# Antibody variants against a PC4 domain protein

The target is the transcriptional coactivator p15 (PC4) C-terminal domain-containing protein from Bacillota.

Target sequence: MAEIKYEIIEKIAVLSEKGNWTKEFNKVSWNNRPAKFDLRDWNHEEGKMGKGVTLSDEEARILKEALDKTL

Starting antibody Fv, numbered sequentially along each chain: VH: QVQLVQSGAEVKKPGSSVKVSCKASGGTSSIPVIHWVRQAPGQGLEWMGIINIGSGEPYYNQRFKGRVTITADESTSTAYMELSSLRSEDTAVYYCARHKVVSRGGTILDVWGQGTLVTVSS VL: DIVMTQTPLSLSVTPGQPASISCRSSQSLVKKGLYTNLHWYLQKPGQSPQLLIYEVSKRFSGVPDRFSGSGSGTDFTLKISRVEAEDVGVYYCMQFRNLQATFGQGTKLEIK

Predicted structure:
Amino acid sequence: MAEIKYEIIEKIAVLSEKGNWTKEFNKVSWNNRPAKFDLRDWNHEEGKMGKGVTLSDEEARILKEALDKTL
Amino acid sequence: QVQLVQSGAEVKKPGSSVKVSCKASGGTSSIPVIHWVRQAPGQGLEWMGIINIGSGEPYYNQRFKGRVTITADESTSTAYMELSSLRSEDTAVYYCARHKVVSRGGTILDVWGQGTLVTVSS
Amino acid sequence: DIVMTQTPLSLSVTPGQPASISCRSSQSLVKKGLYTNLHWYLQKPGQSPQLLIYEVSKRFSGVPDRFSGSGSGTDFTLKISRVEAEDVGVYYCMQFRNLQATFGQGTKLEIK
């Protein structure tokens, strides 16, 4: 089973918290690759990562514009 | 237990370059992210940049872009900072520091190297 | 870039008396949901810097409770309720955002 390596380079925001899980927006390096924005659930107490998505700089910029228009 | 051990003091001439190393030493195996900070004599701390040792990806203080190169060797847990086109005002103690993500918090510099004095003089 | 401005730059205190150090950022560091990476470091004479307070008000492990941090928006304060001889050194505030860090100029604390 392949082991997933990650490093959180910058913790940016906590969007919500449900029990021991936080939904976070961070900058993360996955498998020694350059860091990307990452929107993901975390359980830092148990050292577990949940489901989430990565975003390139361009994708994050588009998301920002979409959120600005919708919110 | 974990220590960051830096290379020794250097004396350099203006126009040359210097490369300082920072190696993890002690009981733990890896230091994934390292910052570089300098301090001129009698002056405050100045942030130079950061590197993810695993990816080799650096991020620089814009003021040093073009003169500073930060690199890493994951196999030896060592980060390097190279400063080129040295001037007398680059005389300083150069520190490395470990980047740690705090649970339910942000990021801190919890372990610092001993410092490397670089003297630039003719 | 975010500029951090400390006041005072130098402080001379009688042992047992309180001390207060101010740090002002050029942009707000506080917003709901965002991490406020505003930290305080102490550099004792002849030593590397050491962490005291992280995220505005949280004491790092081993830091005495006479040290406290507070602040919001652009204005942050480090307080020492009763200064001791071991507190001598230079105090720095620091921020980290968008993969960029900046330090304040430092505040030198001396004993009268």

All structures and binding effects described here come from computation, not measurement.

## The loops along the target strand

Is heavy P32N with light L34F bad news for binding? No, good news: predicted binding rises over the starting design. Heavy Pro32 rests against target Glu7 but cannot donate a hydrogen bond, whereas asparagine keeps the contact and adds that bond. Light Leu34 only grazes target Ile12 and Ala13, while the broader phenylalanine ring settles against them. Either change could account for the gain, and this mutant becomes the current lead.

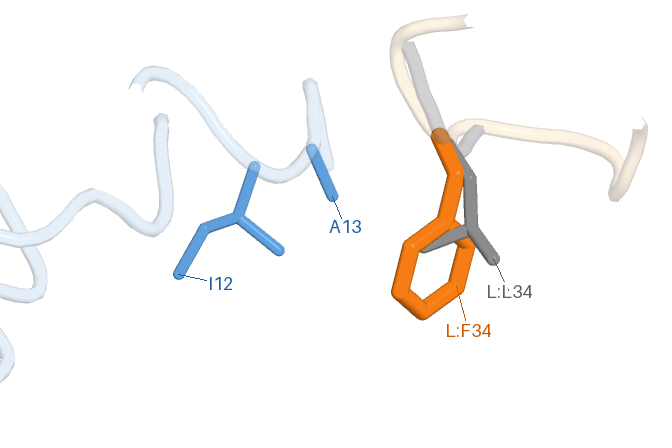
Light L34F beside target Ile12 and Ala13, with the old side chain gray, the new one orange and target residues blue. These views use one predicted model apiece and draw its polar contacts as dashes; the text goes by what most predictions agree on, which may be fewer bonds.

What does heavy T107Q with light Y35W do to the interaction? It tightens the modelled interaction greatly. Heavy Thr107 hardly reaches the target, but the longer glutamine lies against target Glu10 and hydrogen-bonds to the Lys11 backbone. Light Trp35 keeps the tyrosine's packing against target Lys11, Ile12 and Val14 and its backbone bond to Ile12, giving up the Ala13 contact and a hydrogen bond to Glu24. Heavy Val33 also gains contact with target Glu7. The contributions cannot be separated, and both changes enter the current lead.

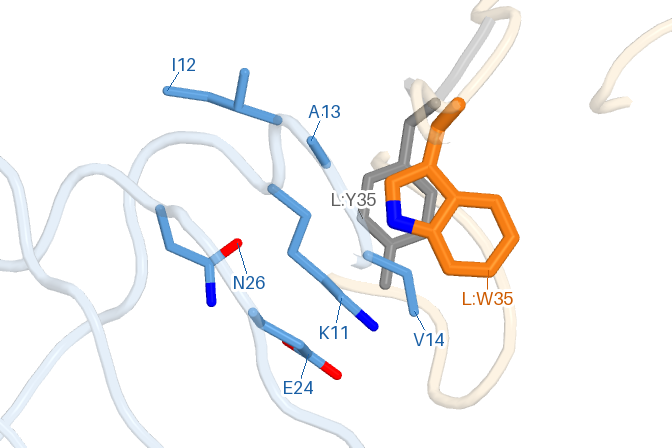
Light Y35W with target Lys11 through Val14, Glu24 and Asn26.

Is binding increased, decreased or unchanged by heavy S55T/V101D? Sharply decreased, in the prediction. Heavy Thr55 keeps the serine's contact with target Asn32 and adds Arg33. Heavy Val101 sits against target Ile8 and Lys11, whereas aspartate loses that packing and brings a negative charge close to target Glu7. Several hydrogen bonds elsewhere also disappear. Repulsion and lost nonpolar contact are plausible causes, though V101D is not tested alone. Neither change is kept.

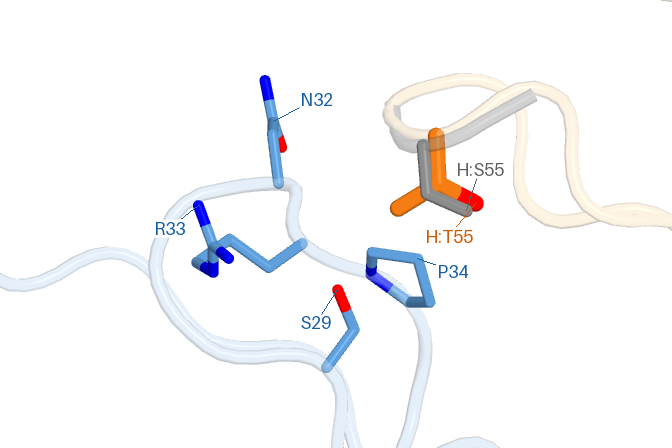
Heavy S55T with target Ser29, Asn32, Arg33 and Pro34.

## The CDR3 loops and target Glu7 to Lys11

Does heavy V102L spell trouble for binding? No, predicted binding improves. Valine and leucine both bond to target Lys11 through the backbone, and the larger side chain gains no target contact. Light Leu99 even loses its packing against target Glu10, so the contacts do not explain the gain. The change joins the current lead.

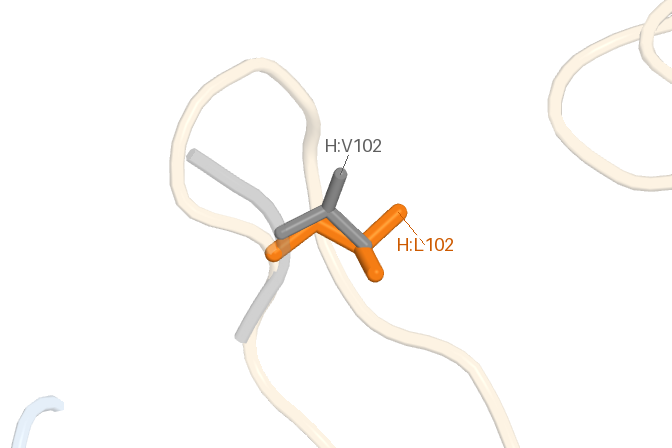
Heavy V102L, with no target residue close enough to be drawn.

How does heavy Q107L affect the interaction? It loosens the predicted interaction considerably. Leucine still lies against target Glu10, but it lacks the amide with which glutamine bonds to the Lys11 backbone. Light Leu99 also shifts its packing from target Ile9 to Glu10. This single change suggests that heavy position 107 needs hydrogen bonding as well as bulk, and the glutamine stays.

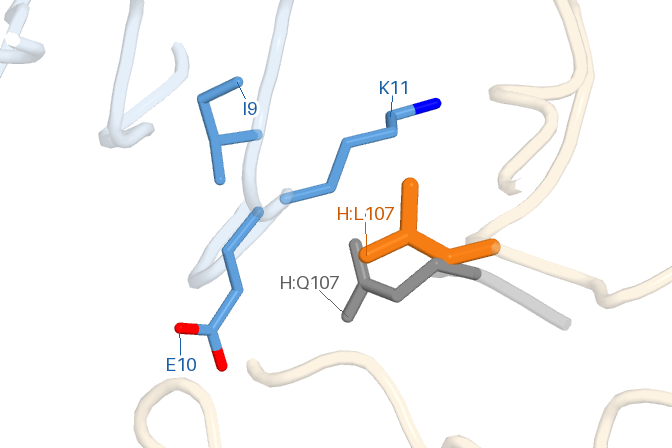
Heavy Q107L with target Ile9, Glu10 and Lys11.

Does heavy L102A with light F96K increase binding, decrease it or leave it unchanged? It decreases predicted binding steeply. In the current lead, the heavy Leu102 backbone bonds to target Lys11 and light Phe96 leans on target Glu10. Lysine might seem a natural partner for that glutamate, but the mutant cannot be placed reliably on the target, so its contacts are unknown. Both changes are dropped.

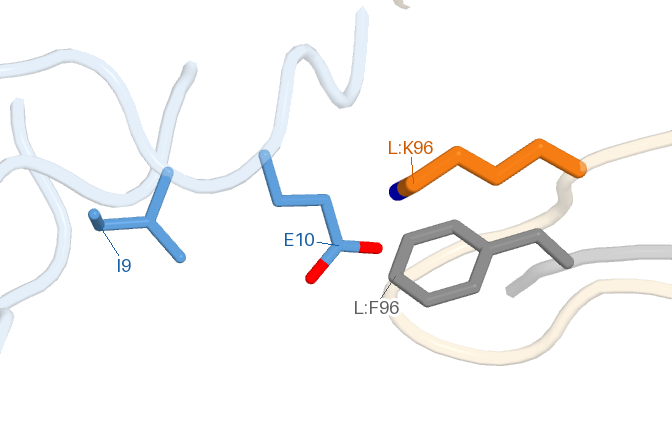
Light F96K with target Ile9 and Glu10.

Is heavy V33L with light F96V bad for binding? Yes, computed binding suffers badly. Heavy Val33 ordinarily touches target Glu7, and light Phe96 covers target Glu10. Leucine may crowd the first site and valine may underfill the second, but without a trustworthy bound structure these remain guesses. The current lead stands.

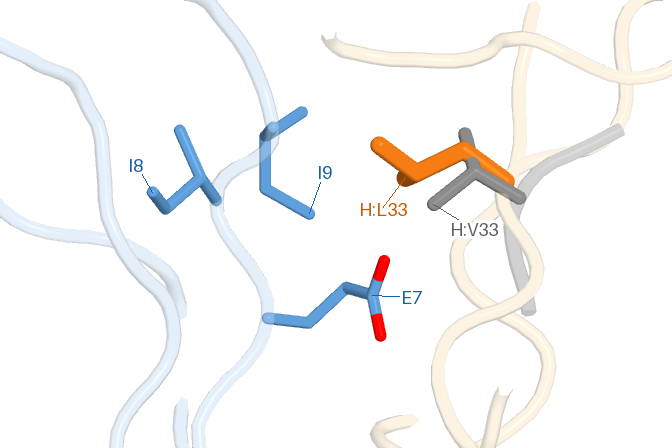
Heavy V33L laid onto the earlier design's pose, with target Glu7, Ile8 and Ile9.

## CDR-H2 and the CDR3 loops

What happens to the interaction with heavy Y59P? It is predicted to become much looser. Heavy Tyr59 only brushes target Lys27 and Ala35, and proline makes no lasting contact. Other losses appear nearby: heavy Asn52 no longer bonds to target Ser29, heavy Ser55 leaves target Asn32, and heavy Val33 leaves target Glu7. Proline restricts the backbone and may distort the support for these residues, so the tyrosine stays.

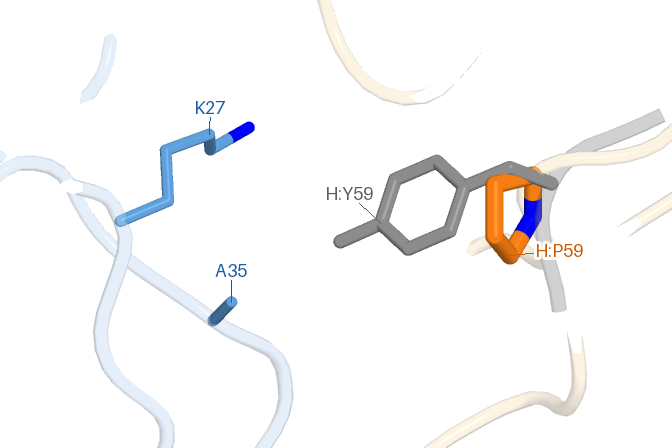
Heavy Y59P with target Lys27 and Ala35.

Is binding higher, lower or unchanged with heavy S55N/S103H? About unchanged, as modelled. Heavy Asn55 adds hydrogen bonds to target Ser29 and the backbone of Asn32 and Arg33. However, heavy Asn52 loses its bond to target Ser29 and heavy Glu74 its bond to target Asn32, so gains and losses may cancel. Heavy His103, like serine, keeps a backbone bond to target Lys11 and contact with His44. Neither change is carried forward.

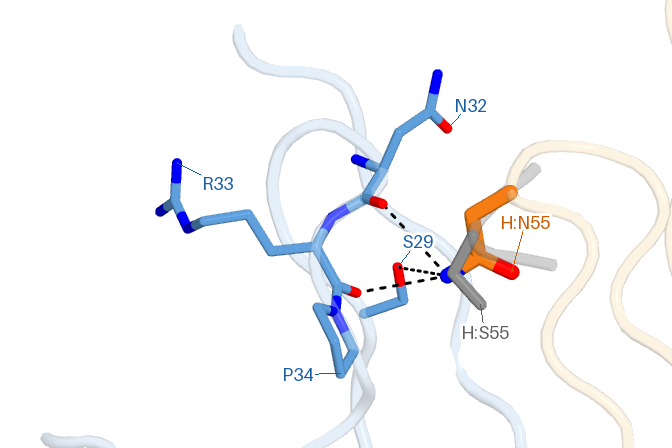
Heavy S55N with target Ser29, Asn32, Arg33 and Pro34.

Is light F96R bad news for binding? Yes, predicted binding suffers. Arginine hydrogen-bonds to the backbone of target Ile9, but it gives up the ring's packing against Glu10 and forms no salt bridge with it. A flat aromatic face seems to serve this site better than an opposite charge on a flexible chain. The phenylalanine is retained.

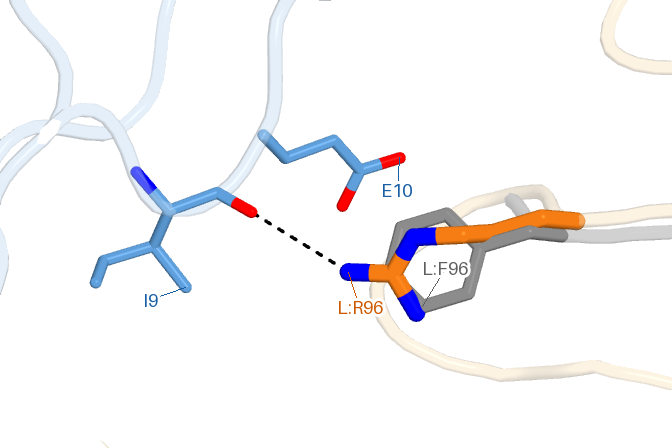
Light F96R with target Ile9 and Glu10.

What does heavy S55K do to the interaction? It loosens the computed interaction severely. Heavy Ser55 nestles against target Asn32, which lysine merely skims. Heavy Glu57 also loses its bond to the target Ala35 backbone, and heavy Glu74 its bond to target Asn32. Since asparagine appears tolerated here, lysine's length or its positive charge near target Arg33 may be the difficulty. The serine stays.

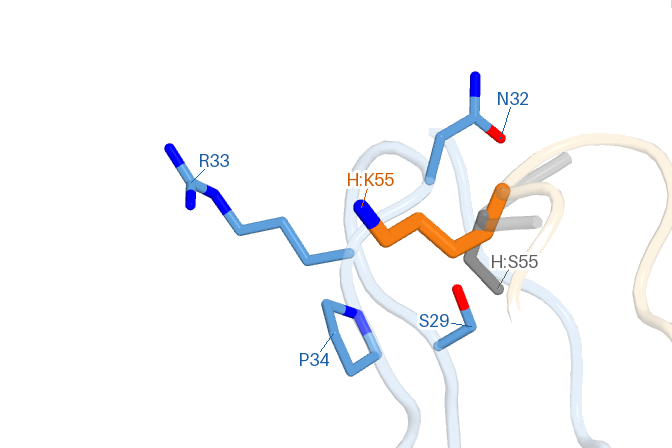
Heavy S55K with target Ser29, Asn32, Arg33 and Pro34.

## CDR-L1 and the tip of CDR-H3

Does binding rise, fall or hold with heavy S103P and light K31R? It roughly holds, in the prediction. Heavy Pro103 preserves the serine's backbone bond to target Lys11 and its contact with His44, suggesting that the hydroxyl is dispensable. Neither lysine nor arginine at light position 31 engages the target consistently. The current lead is unchanged.

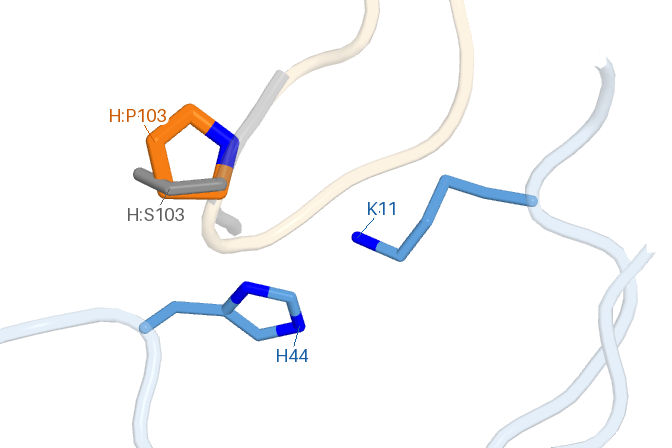
Heavy S103P with target Lys11 and His44.

Does heavy G106W with light F34I hurt binding? Yes, predicted binding drops heavily. Heavy Gly106 lies just within reach of target Lys11, and tryptophan finds no stable contact in its place. The backbones of heavy Leu102 and Gly105 both lose their bonds to that lysine, perhaps because the loop's shape depends on glycine. Light Ile34 also only grazes target Ile12 and Ala13, where phenylalanine fits closely. Either change could be responsible, and neither is kept.

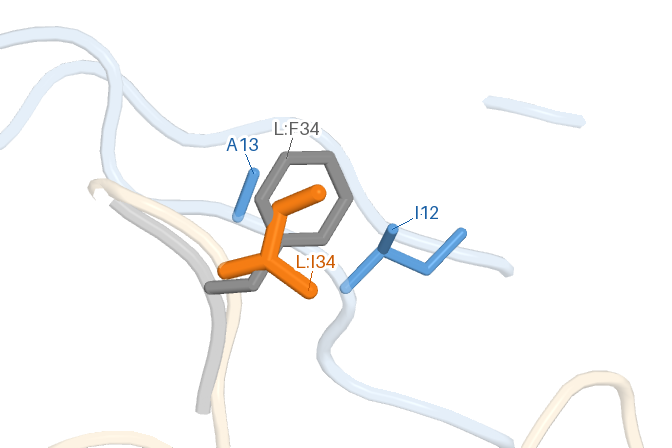
Light F34I with target Ile12 and Ala13.

How does the interaction respond to heavy V101L with light G33M? It is predicted to loosen. Heavy Leu101 touches target Ile8 and Lys11 as valine does. Light Met33 keeps the glycine's backbone bond to target Val14 and adds packing there. The contacts do not explain the loss, although larger side chains could strain either loop. The mutant is set aside.

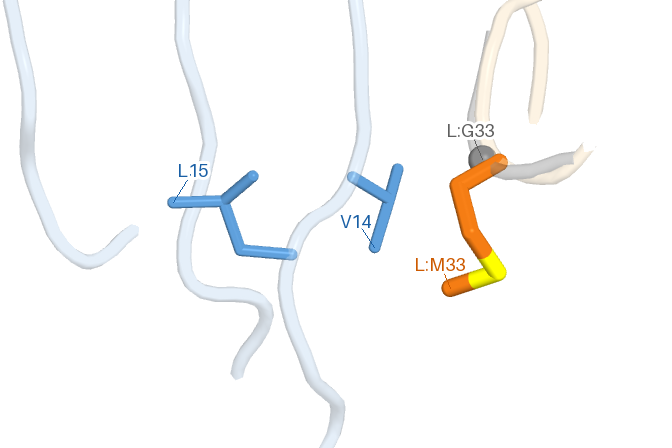
Light G33M with target Val14 and Leu15.

Is binding increased, decreased or unchanged by heavy S103L? Essentially unchanged, as computed. Leucine retains the serine's contacts with target Lys11 and His44 and adds a backbone bond to the histidine, which heavy Arg104 now touches too. Together with the histidine and proline mutants, this suggests that the side chain at heavy position 103 matters little. The current lead keeps serine.

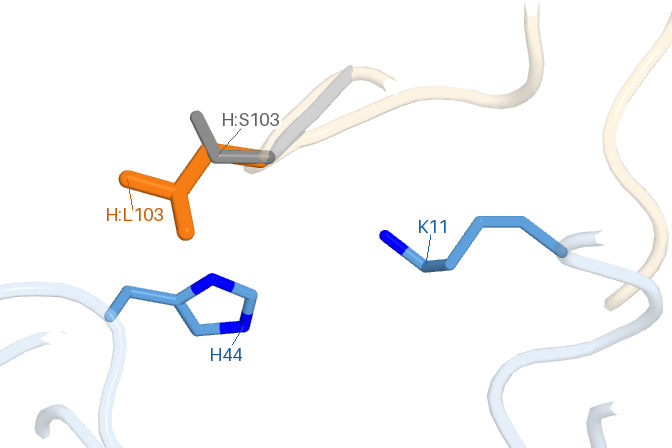
Heavy S103L with target Lys11 and His44.

## Heavy and light contacts from target Glu7 to Val14

Is heavy Q107I with light F96M bad news for binding? Yes, modelled binding suffers greatly. Isoleucine loses the glutamine's packing against target Glu10 and its bond to the Lys11 backbone, while methionine fails to replace the ring against Glu10. Light Trp35 and Leu99 lose backbone bonds to target Ile12 and Glu10, respectively. New contacts from heavy His99 to target Ile8 and Ile9 apparently do not compensate, and both changes are discarded.

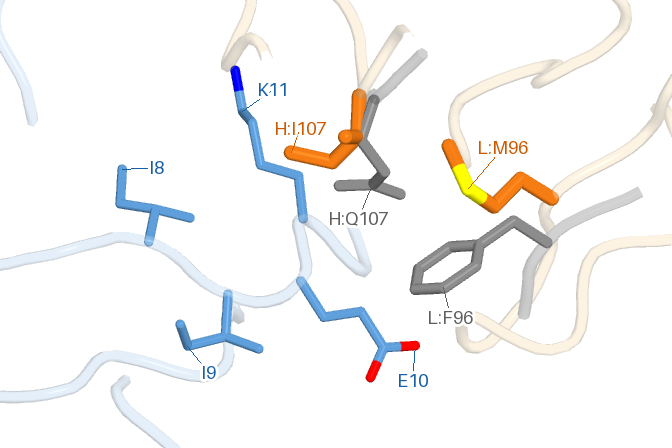
Heavy Q107I and light F96M with target Ile8 through Lys11.

What does light F34Y/W35L do to the interaction? It makes the predicted interaction far looser. Light Phe34 and Trp35 together cover target Lys11 through Val14, with a backbone bond to Ile12. Neither replacement holds a steady contact, and the antibody shifts on the target. The aromatic pair probably helps set its orientation, though the added hydroxyl and the lost indole cannot be judged separately. The current lead stands.

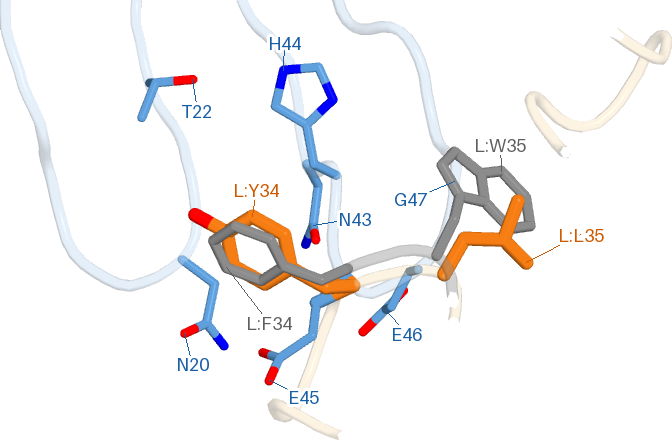
Light F34Y/W35L, with the old binder laid onto the new pose near target Asn20, Thr22 and Asn43 through Gly47.

Does heavy N32P with light N98Q raise binding, lower it or leave it alone? It lowers predicted binding sharply. In the current lead, heavy Asn32 touches and hydrogen-bonds to target Glu7, and the light Asn98 backbone bonds to target Glu10. Proline cannot donate the Glu7 bond, but no dependable bound arrangement emerges to show which change matters more. Neither is adopted.

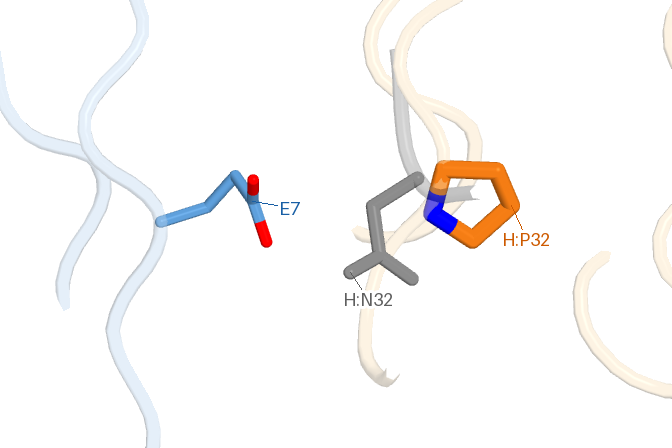
Heavy N32P laid onto the earlier design's pose, with target Glu7.

## The whole interface

The best design overall carries heavy P32N/V102L/T107Q and light L34F/Y35W, and it is predicted to bind far better than the starting design.

Its sequence: VH: QVQLVQSGAEVKKPGSSVKVSCKASGGTSSINVIHWVRQAPGQGLEWMGIINIGSGEPYYNQRFKGRVTITADESTSTAYMELSSLRSEDTAVYYCARHKVLSRGGQILDVWGQGTLVTVSS VL: DIVMTQTPLSLSVTPGQPASISCRSSQSLVKKGFWTNLHWYLQKPGQSPQLLIYEVSKRFSGVPDRFSGSGSGTDFTLKISRVEAEDVGVYYCMQFRNLQATFGQGTKLEIK

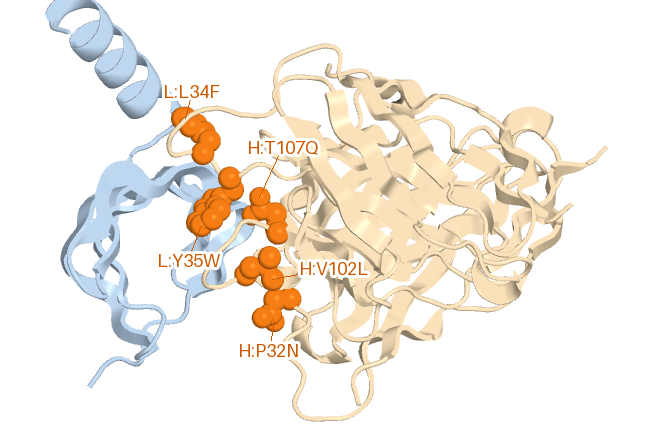
The final complex, with the target pale blue, the binder pale orange and side chains that differ from the start as orange spheres.

The predictions favor a binder that follows the target strand from Glu7 to Val14, bonding to its backbone and covering its side chains. Amides suit heavy position 32, beside target Glu7, and especially heavy position 107, where glutamine reaches the target Lys11 backbone. Aromatic rings suit the light chain: Phe34 and Trp35 over target Lys11 to Val14, and Phe96 against target Glu10. Single changes support heavy Gln107, heavy Leu102 and light Phe96, though leucine's advantage is unexplained. The other preferences along this strand rest on paired changes.

Around that core, the predictions favor compact, nonpolar valine at heavy position 101 and a small, neutral, polar residue at heavy position 55. They also favor preserving the CDR-H3 backbone bonds to target Lys11 and the CDR-H2 contacts from target Ser29 to Ala35. Heavy position 103 accepts varied side chains.

They disfavor lysine at heavy 55, proline at heavy 59, aliphatic residues at heavy 107 and loss of the ring at light 96, even for a positive charge. Paired changes also caution against an acid at heavy 101, bulk at heavy 106 and smaller aliphatic residues at light 34 or 35.